Designing a minibinder for a bacterial four-helix bundle protein

Target sequence: MYKTFNQMPIWKQAMNISMKVFKLSDKLPRKEDYGLTSQVRRSANSIGANIAEGFGRKHLKDKKNFYIFARGSVNETIHHLIYGVNIGYFNEDTVDKLIQEIKCLIYEINKVVKTLENWKPKI

Starting binder sequence: DDDILKEIEDALDEAAALLKAMKKSDDPDEVDEAEFQFLMMLLEFANLVKDFTGDPDEADALMASIENKDPEEIIKAMKKYAKKFKKKKQ

Folding the sequences together gives this model.
């Protein structure tokens, strides 16, 4: 049983990804402080924030919605990483490895969402 | 191997305790939280099965096989499934 959201494996994975995004974007030039740096850090941090908010919601339908929002933030983060490669800021191999970790997280979030969608208790 | 089997048994015991809590509680918020935790323990069980067997398709088939069952039937099915792993080790 998870007593707090930070015990959830998907939250721990999201936090680890956020830390890697922070380190990767820390190398960006200052002109990106309110551009790509801000955007990719916000989307990455939103993954864990949405998981935490879903944990705090009472009803399973509300919980499910926040895990869906977390999945949306995962996709936005992938977009910013690919954009950063395409414009020459990020090393392609580094981003490819990070995207593989992110795909593992998306798989786990999808399992949570599917389980909540399919739950039909008589209780 | 033995560590994973212990984790599988612990997940089953926790799922059973959560079912008892769901049945005893008159508070809808406590029931909703216990249901969420029960579902999270089922997902943990499936991941442990995947880790033990090395077969993600078997874990997915297990989760599909318990879909639409009552919580009691789900725990019973999971316990029968876990016995297969104990017999293979003995």
């Amino acid at each position: 049983m998870y007593k707090t959201f930070n015990q959830m494996p998907i939250w721990k994975q999201a936090m680890n990804i956020s830390m890697k995004v922070f380190k990767l974007s820390d190398k960006l030039p200052r002109k990106e402080d309110y551009g790509l740096t801000s955007q990719v850090r916000r989307s990455a941090n939103s993954i864990g924030a949405n998981i935490a908010e879903g944990f705090g919601r009472k009803h399973l339908k509300d919980k499910k919605n926040f895990y869906i929002f977390a999945r949306g933030s995962v996709n936005e983060t992938i977009h910013h990483l690919i954009y950063g490669v395409n414009i020459g800021y990020f090393n392609e191999d580094t981003v490819d490895k990070l995207i593989q970790e992110i795909k593992c997280l998306i798989y786990e979030i999808n399992k949570v969402v599917k389980t909540l969608e399919n739950w039909k208790p008589k209780i | 191997d033995d560590d994973i089997l212990k984790e599988i048994e612990d997940a089953l015991d926790e799922a059973a305790a959560l079912l008892k809590a769901m049945k005893k509680s008159d508070d809808p918020d406590e029931v909703d939280e216990a249901e969420f935790q029960f579902l999270m323990m089922l997902l943990e069980f499936a991941n442990l099965v995947k880790d033990f067997t090395g077969d993600p398709d078997e874990a997915d088939a297990l989760m599909a096989s318990i879909e639409n069952k009552d919580p009691e039937e789900i725990i019973k099915a999971m316990k029968k499934y876990a016995k297969k792993f104990k017999k293979k080790k003995q």

All structures and binding outcomes here are computed predictions, not measurements.

With N47D, the predicted affinity of the binder for the target stays about where it was. The binder's Asn47 hydrogen bonds to target Lys111. Aspartate makes this a salt bridge but also sits near the target's negative Glu108, so attraction and repulsion may cancel. The starting design remains the parent, the running best on which each variant is built.

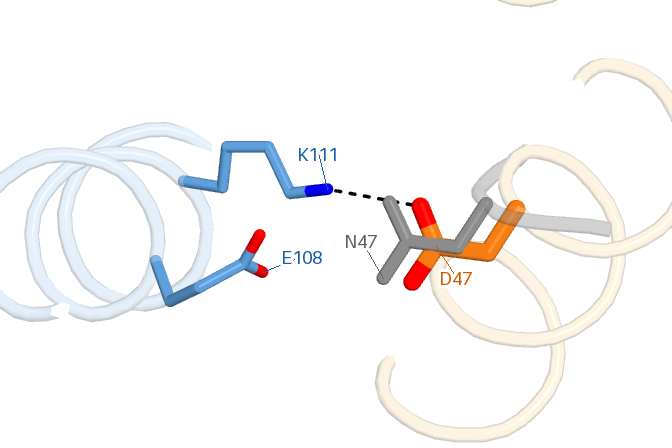
N47D beside target Glu108 and Lys111, with the old side chain gray, the new one orange and target residues blue. Only one of the repeated predictions is pictured each time, with dashes for its possible hydrogen bonds; the text goes by what most predictions agree on, which may be fewer bonds.

L18W+F36V+L43M in the binder is expected to lower affinity for the target, and the variant is dropped. No reliable complex emerges. The parent's Phe36 lies against target Met8, Phe55, Leu60, Lys63 and Tyr67, a patch that valine is probably too small to cover, though the other replacements may contribute.

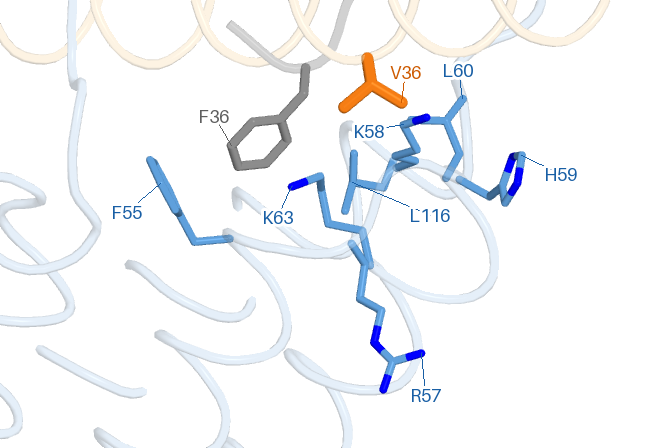
F36V with target Phe55, Leu60 and Lys63.

The binder is modified through L43Q+N47I, and its predicted affinity falls. Its placement becomes uncertain. Glutamine puts a polar amide where Leu43 packs against target Lys111, Val112 and Thr115, while isoleucine cannot keep Asn47's hydrogen bond. Either could matter, and neither is kept.

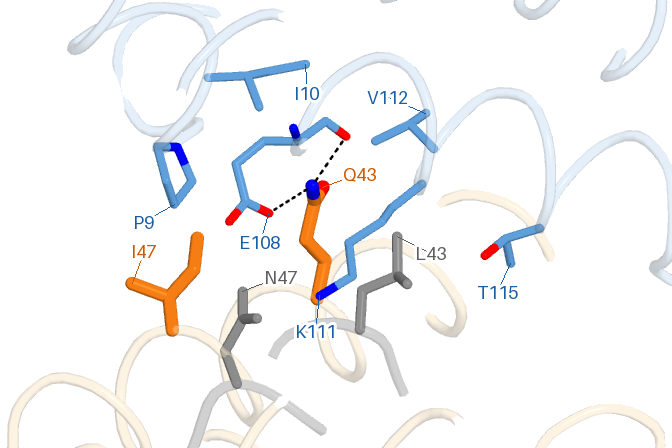
L43Q+N47I near target Glu108, Lys111, Val112 and Thr115.

For the D3E+L43T+D70S variant, the interface is predicted to bind much as before, so the parent stays. Thr43 retains only target Lys111, Ser70 loses target Lys122, and position 3 remains off the interface. New contacts may compensate, including hydrogen bonds from binder Glu44 to target Tyr2 and binder Asn47 to target Glu108.

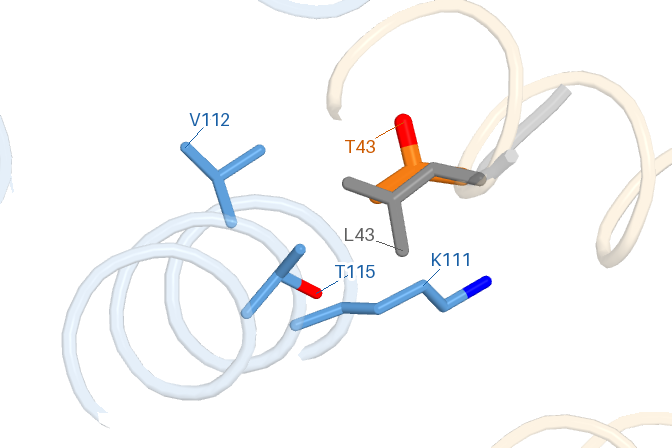
L43T with target Lys111, Val112 and Thr115.

With L39H+N47T+K50N, the modelled affinity falls, and the parent is retained. No dependable pose is found. Removing the binder's Lys50 should ease repulsion from target Lys111, but polar histidine may be a poor substitute for Leu39 against target Thr115 and Trp119.

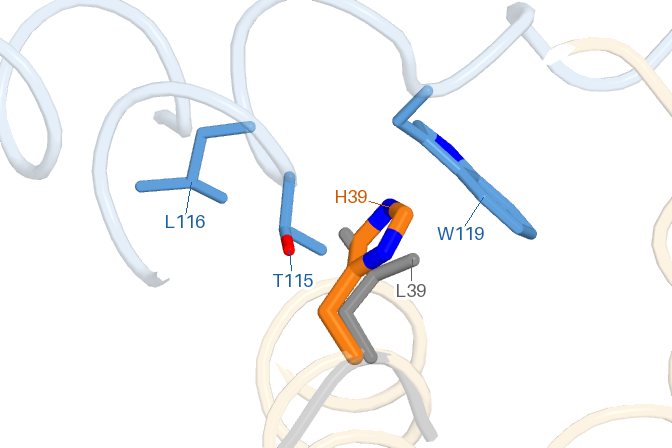
L39H with target Thr115, Leu116 and Trp119.

A11Q+D32E+L42Q in the binder is expected to raise affinity, and this variant becomes the parent. Glu32, one carbon longer than aspartate, keeps the hydrogen bond to target His59, adds one to the Leu60 backbone and packs against both residues. That reach is a plausible cause, though not isolated. The binder's Gln11 makes no lasting contact, its Gln42 grazes target Thr115, and its Glu67 gains a salt bridge to target Lys114.

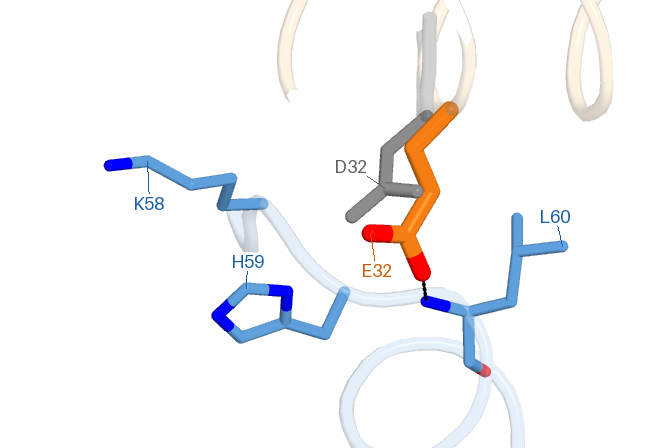
D32E beside target Lys58, His59 and Leu60.

It is through E44R that the binder is next modified, and its predicted affinity rises. Glu44 only brushes target Tyr2, whereas the longer arginine lies against it, as arginine often does with aromatic rings. Binder Leu39 also reaches target Leu116, although the salt bridge to Lys114 disappears. E44R is carried forward.

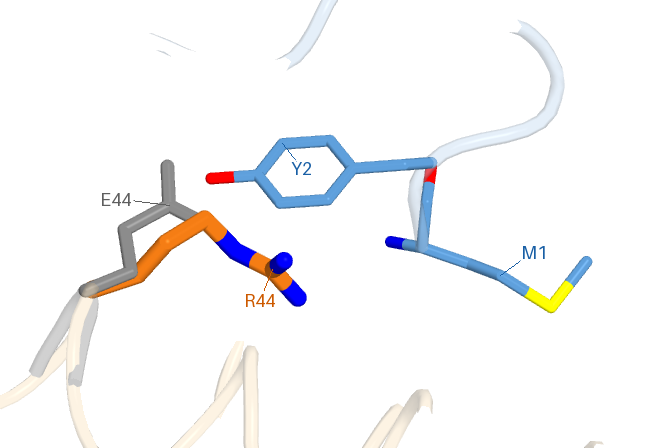
E44R beside target Met1 and Tyr2.

For the N47T variant, the modelled interface binds about the same. In this parent Asn47 has only a glancing contact with target Lys111, so threonine probably gives up little by having no stable partner. The parent is unchanged.

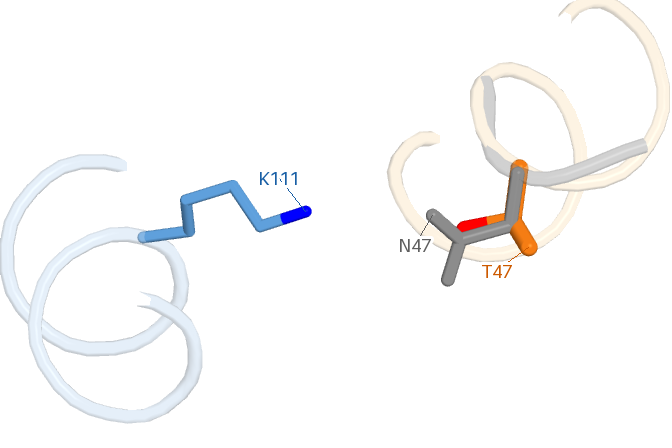
N47T near target Lys111.

With D29R+L43E+D70P, the predicted affinity falls sharply, and the set is discarded. The complex cannot be placed reliably. Arg29 would turn a salt bridge with target Lys58 into repulsion, and Glu43 would bring charge against target Val112, close to Glu108. Proline may also constrain the binder's loop.

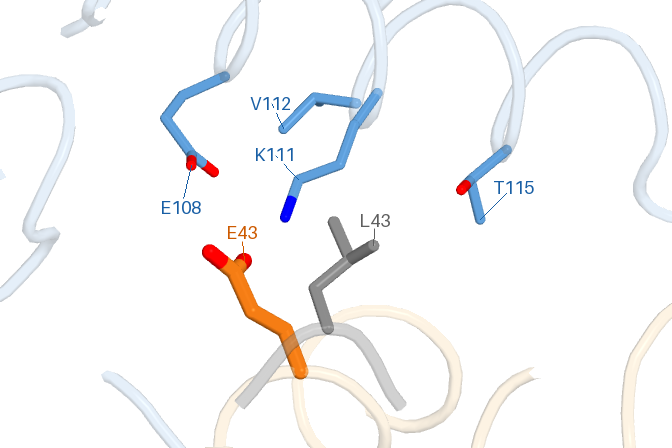
L43E among target Glu108, Lys111, Val112 and Thr115.

Q37E+P71L in the binder is expected to lower affinity greatly, and neither replacement is kept. No trustworthy pose remains. The parent's Gln37 rests on target Met1 and Tyr2 and hydrogen bonds to the Tyr2 backbone, and glutamate lacks its donor group. Leucine meanwhile removes the rigid Pro71 ring from target Trp119. Either change could be responsible.

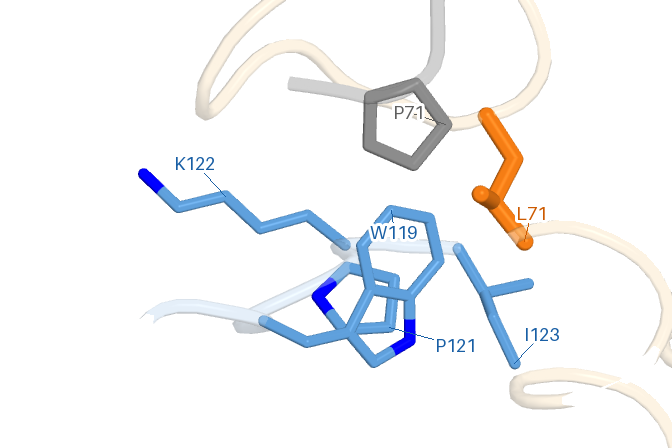
P71L near target Trp119, Pro121 and Lys122.

The binder is modified through E35D alone, and its predicted affinity falls steeply, so the parent stands. The binding mode becomes uncertain. Glu35 packs against target Trp119, and aspartate offers the same charge on a shorter stem. In this parent, the extra length appears important.

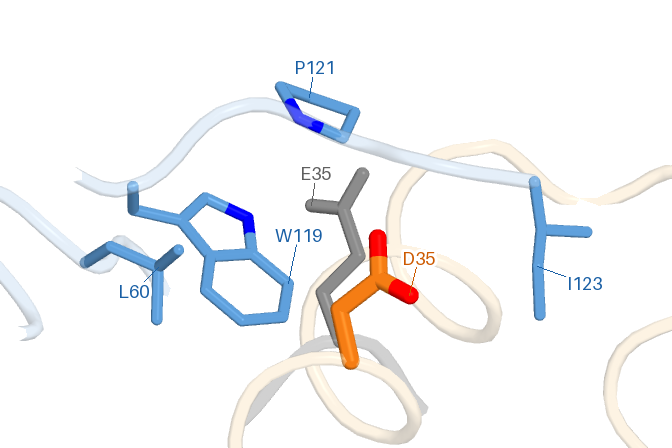
E35D near target Leu60, Trp119 and Pro121.

For the L39I+M41H+D55T variant, the interface is predicted to bind better, making it the parent. Met41 has no stable contact, while His41 packs on target Met1 and Tyr2 and hydrogen bonds to the Met1 backbone, a possible source of the gain. Ile39 keeps target Thr115 and Trp119 but loses Leu116, and Thr55 stays off the interface. Binder Glu35 gains a hydrogen bond to Trp119, while binder Arg44 leaves Tyr2.

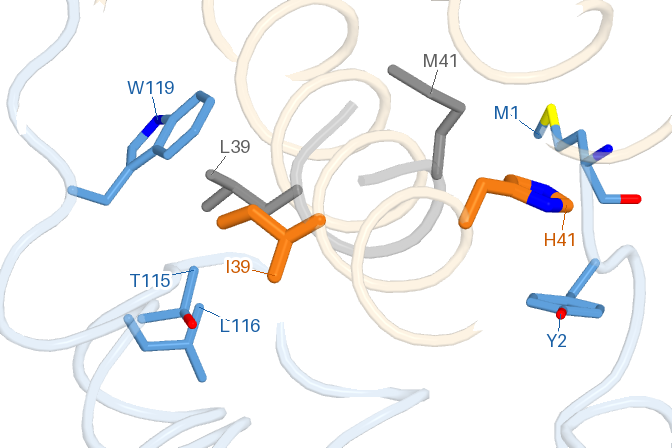
L39I+M41H with target Met1, Tyr2, Thr115 and Trp119.

With E32H+I39Y+N47R, the computed affinity drops far below the parent's, and the variant is set aside. No convincing complex forms. Histidine may not reproduce Glu32's hydrogen bonds to target His59 and Leu60, tyrosine may crowd target Trp119, and arginine brings positive charge toward target Lys111. Their effects cannot be separated.

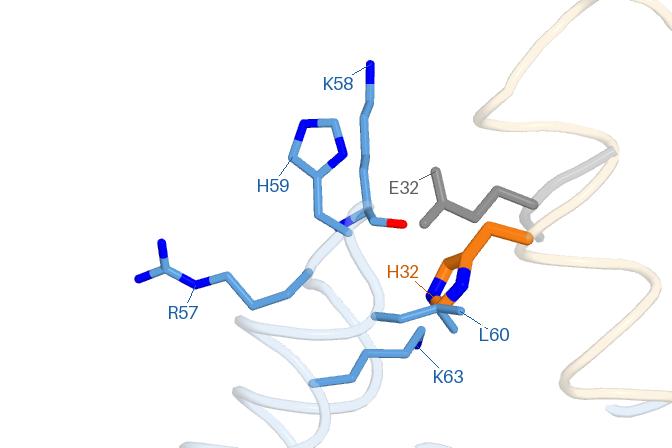
E32H beside target His59, Leu60 and Lys63.

E14M+L43A+N47T in the binder is expected to raise affinity, and all three are carried forward. Met14 trades a hydrogen bond to the target's Met1 backbone for packing against that residue. Ala43 still touches target Lys111 and Val112, and Thr47 keeps a hydrogen bond to target Glu108 while losing one to Lys111. The smaller side chains may let the helix settle differently, since binder Ile39 now reaches target Leu116 and binder Gln42 hydrogen bonds to target Thr115.

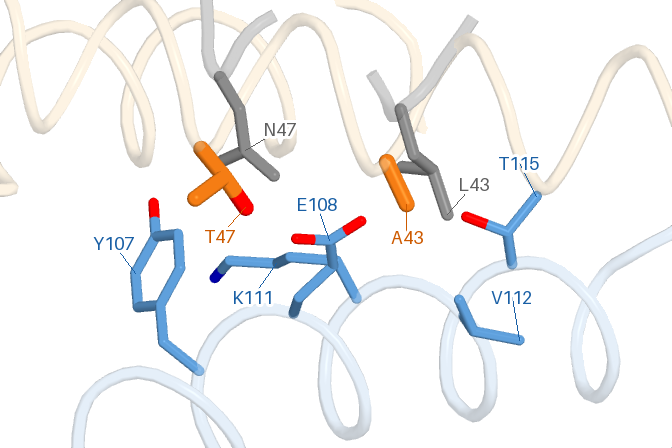
L43A+N47T near target Glu108, Lys111 and Val112.

The binder is modified through D3E+E35D, and its predicted affinity holds roughly steady, leaving the parent in place. Position 3 again has no target partner. Here Asp35 preserves both the packing and the hydrogen bond with target Trp119. The cost of shortening this side chain therefore seems to depend on the surrounding sequence.

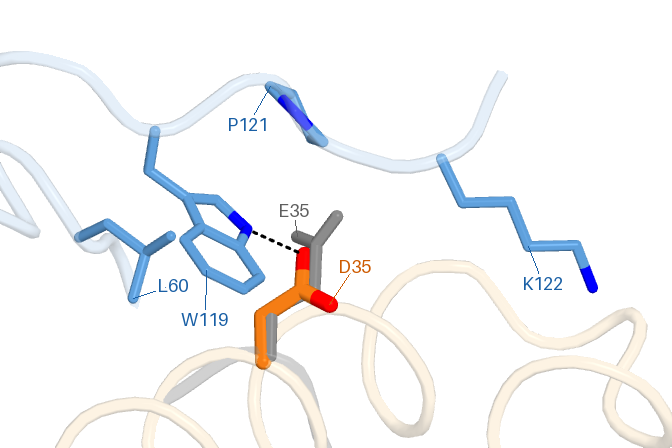
E35D with target Trp119, Pro121 and Lys122.

For the M22I+A43V variant, the modelled interface binds better, and it becomes the parent. Val43 keeps target Lys111 and Val112 and adds Glu108, suggesting that a compact branched side chain fills this space well. Ile22 gives up methionine's contact with target Ile123, while binder Glu35 gains a hydrogen bond to the target's Lys122 backbone. Neither replacement is tested alone.

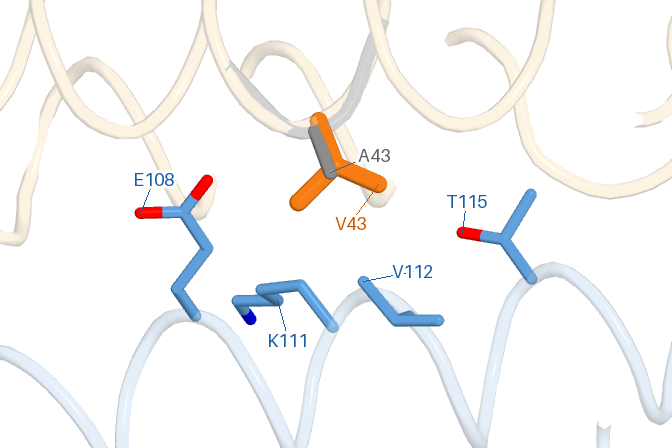
A43V among target Glu108, Lys111, Val112 and Thr115.

With E35D+F38V+N68K, the predicted affinity falls sharply, and the parent is kept. Asp35 holds target Trp119 but no longer reaches Pro121 or the Lys122 backbone. Val38 still touches Trp119, with less surface to offer than phenylalanine, and Lys68 loses a faint contact with target Asn118. Binder Glu67 and Pro71 also let go of Asn118 and Trp119, respectively, suggesting that this whole edge loosens.

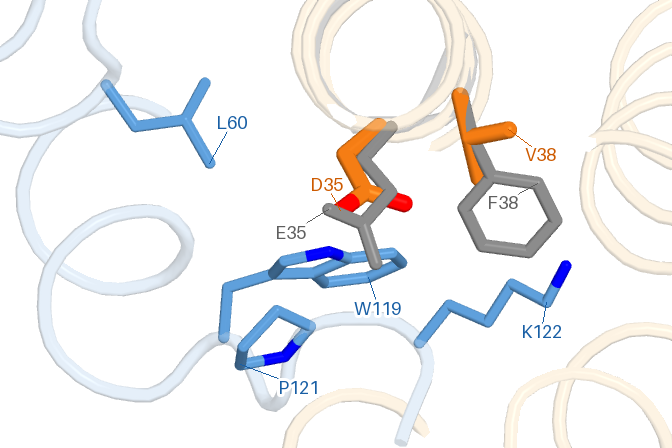
E35D+F38V near target Trp119, Pro121 and Lys122.

D2K+E72K+K87R in the binder is expected to leave affinity essentially intact. None of these positions makes a lasting target contact before or after, which probably explains the indifference to their charge. Binder Ile39 and Ile74 gain contacts with target Leu116 and Trp119, respectively, without clear benefit, and the parent stays.

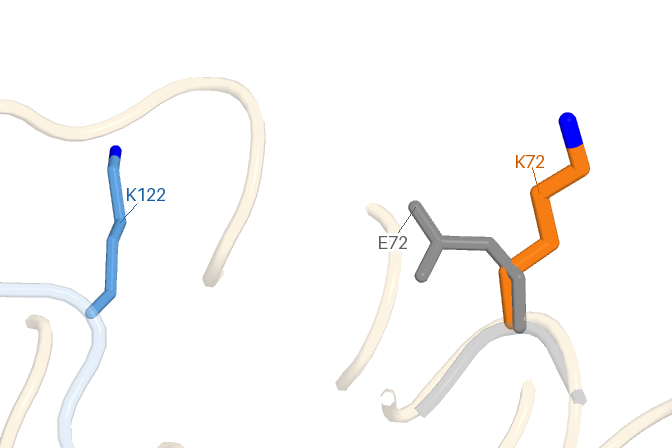
E72K near target Lys122.

The best design overall carries A11Q+E14M+M22I+D32E+L39I+M41H+L42Q+L43V+E44R+N47T+D55T. It is predicted to bind far better than the start, with a confidently modelled interface.

Final binder sequence: DDDILKEIEDQLDMAAALLKAIKKSDDPDEVEEAEFQFIMHQVRFATLVKDFTGTPDEADALMASIENKDPEEIIKAMKKYAKKFKKKKQ

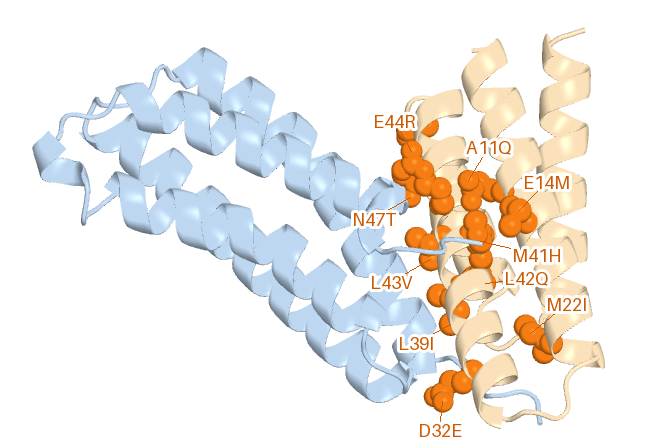
The whole final complex, with the target pale blue, the binder pale orange and side chains that differ from the start as orange spheres.

The predictions favor a binder whose second helix carries a nonpolar core flanked by polar contacts. The core has aromatic Phe36 against target Phe55, Leu60 and Lys63, aliphatic Ile39 against target Thr115 and Trp119, Met40 against target Tyr2, Tyr67 and Val112, and a compact residue such as Val43 against target Lys111 and Val112. Binder Phe38 and Pro71 add rings around Trp119.

Around that core, the predictions favor acidic binder residues: Asp29 for target Lys58, Glu32 for His59 and the Leu60 backbone, Glu33 for Lys63, and Glu35 for Trp119 and the Lys122 backbone. Binder Gln37 and His41 hydrogen bond to the target's N-terminal backbone. Binder Arg44, which helps on its own, ends up paired with target Glu108, and position 47 accepts small polar side chains.

The clearest change to avoid is shortening binder Glu35, which is tolerated in only one of three settings. Shrinking Phe36 or Phe38, reversing the charge at 29, making 37 or 43 acidic, replacing Pro71, and putting histidine or tyrosine at 39 also accompany weaker predicted binding, but only in combinations, so each is a caution with no individual effect established.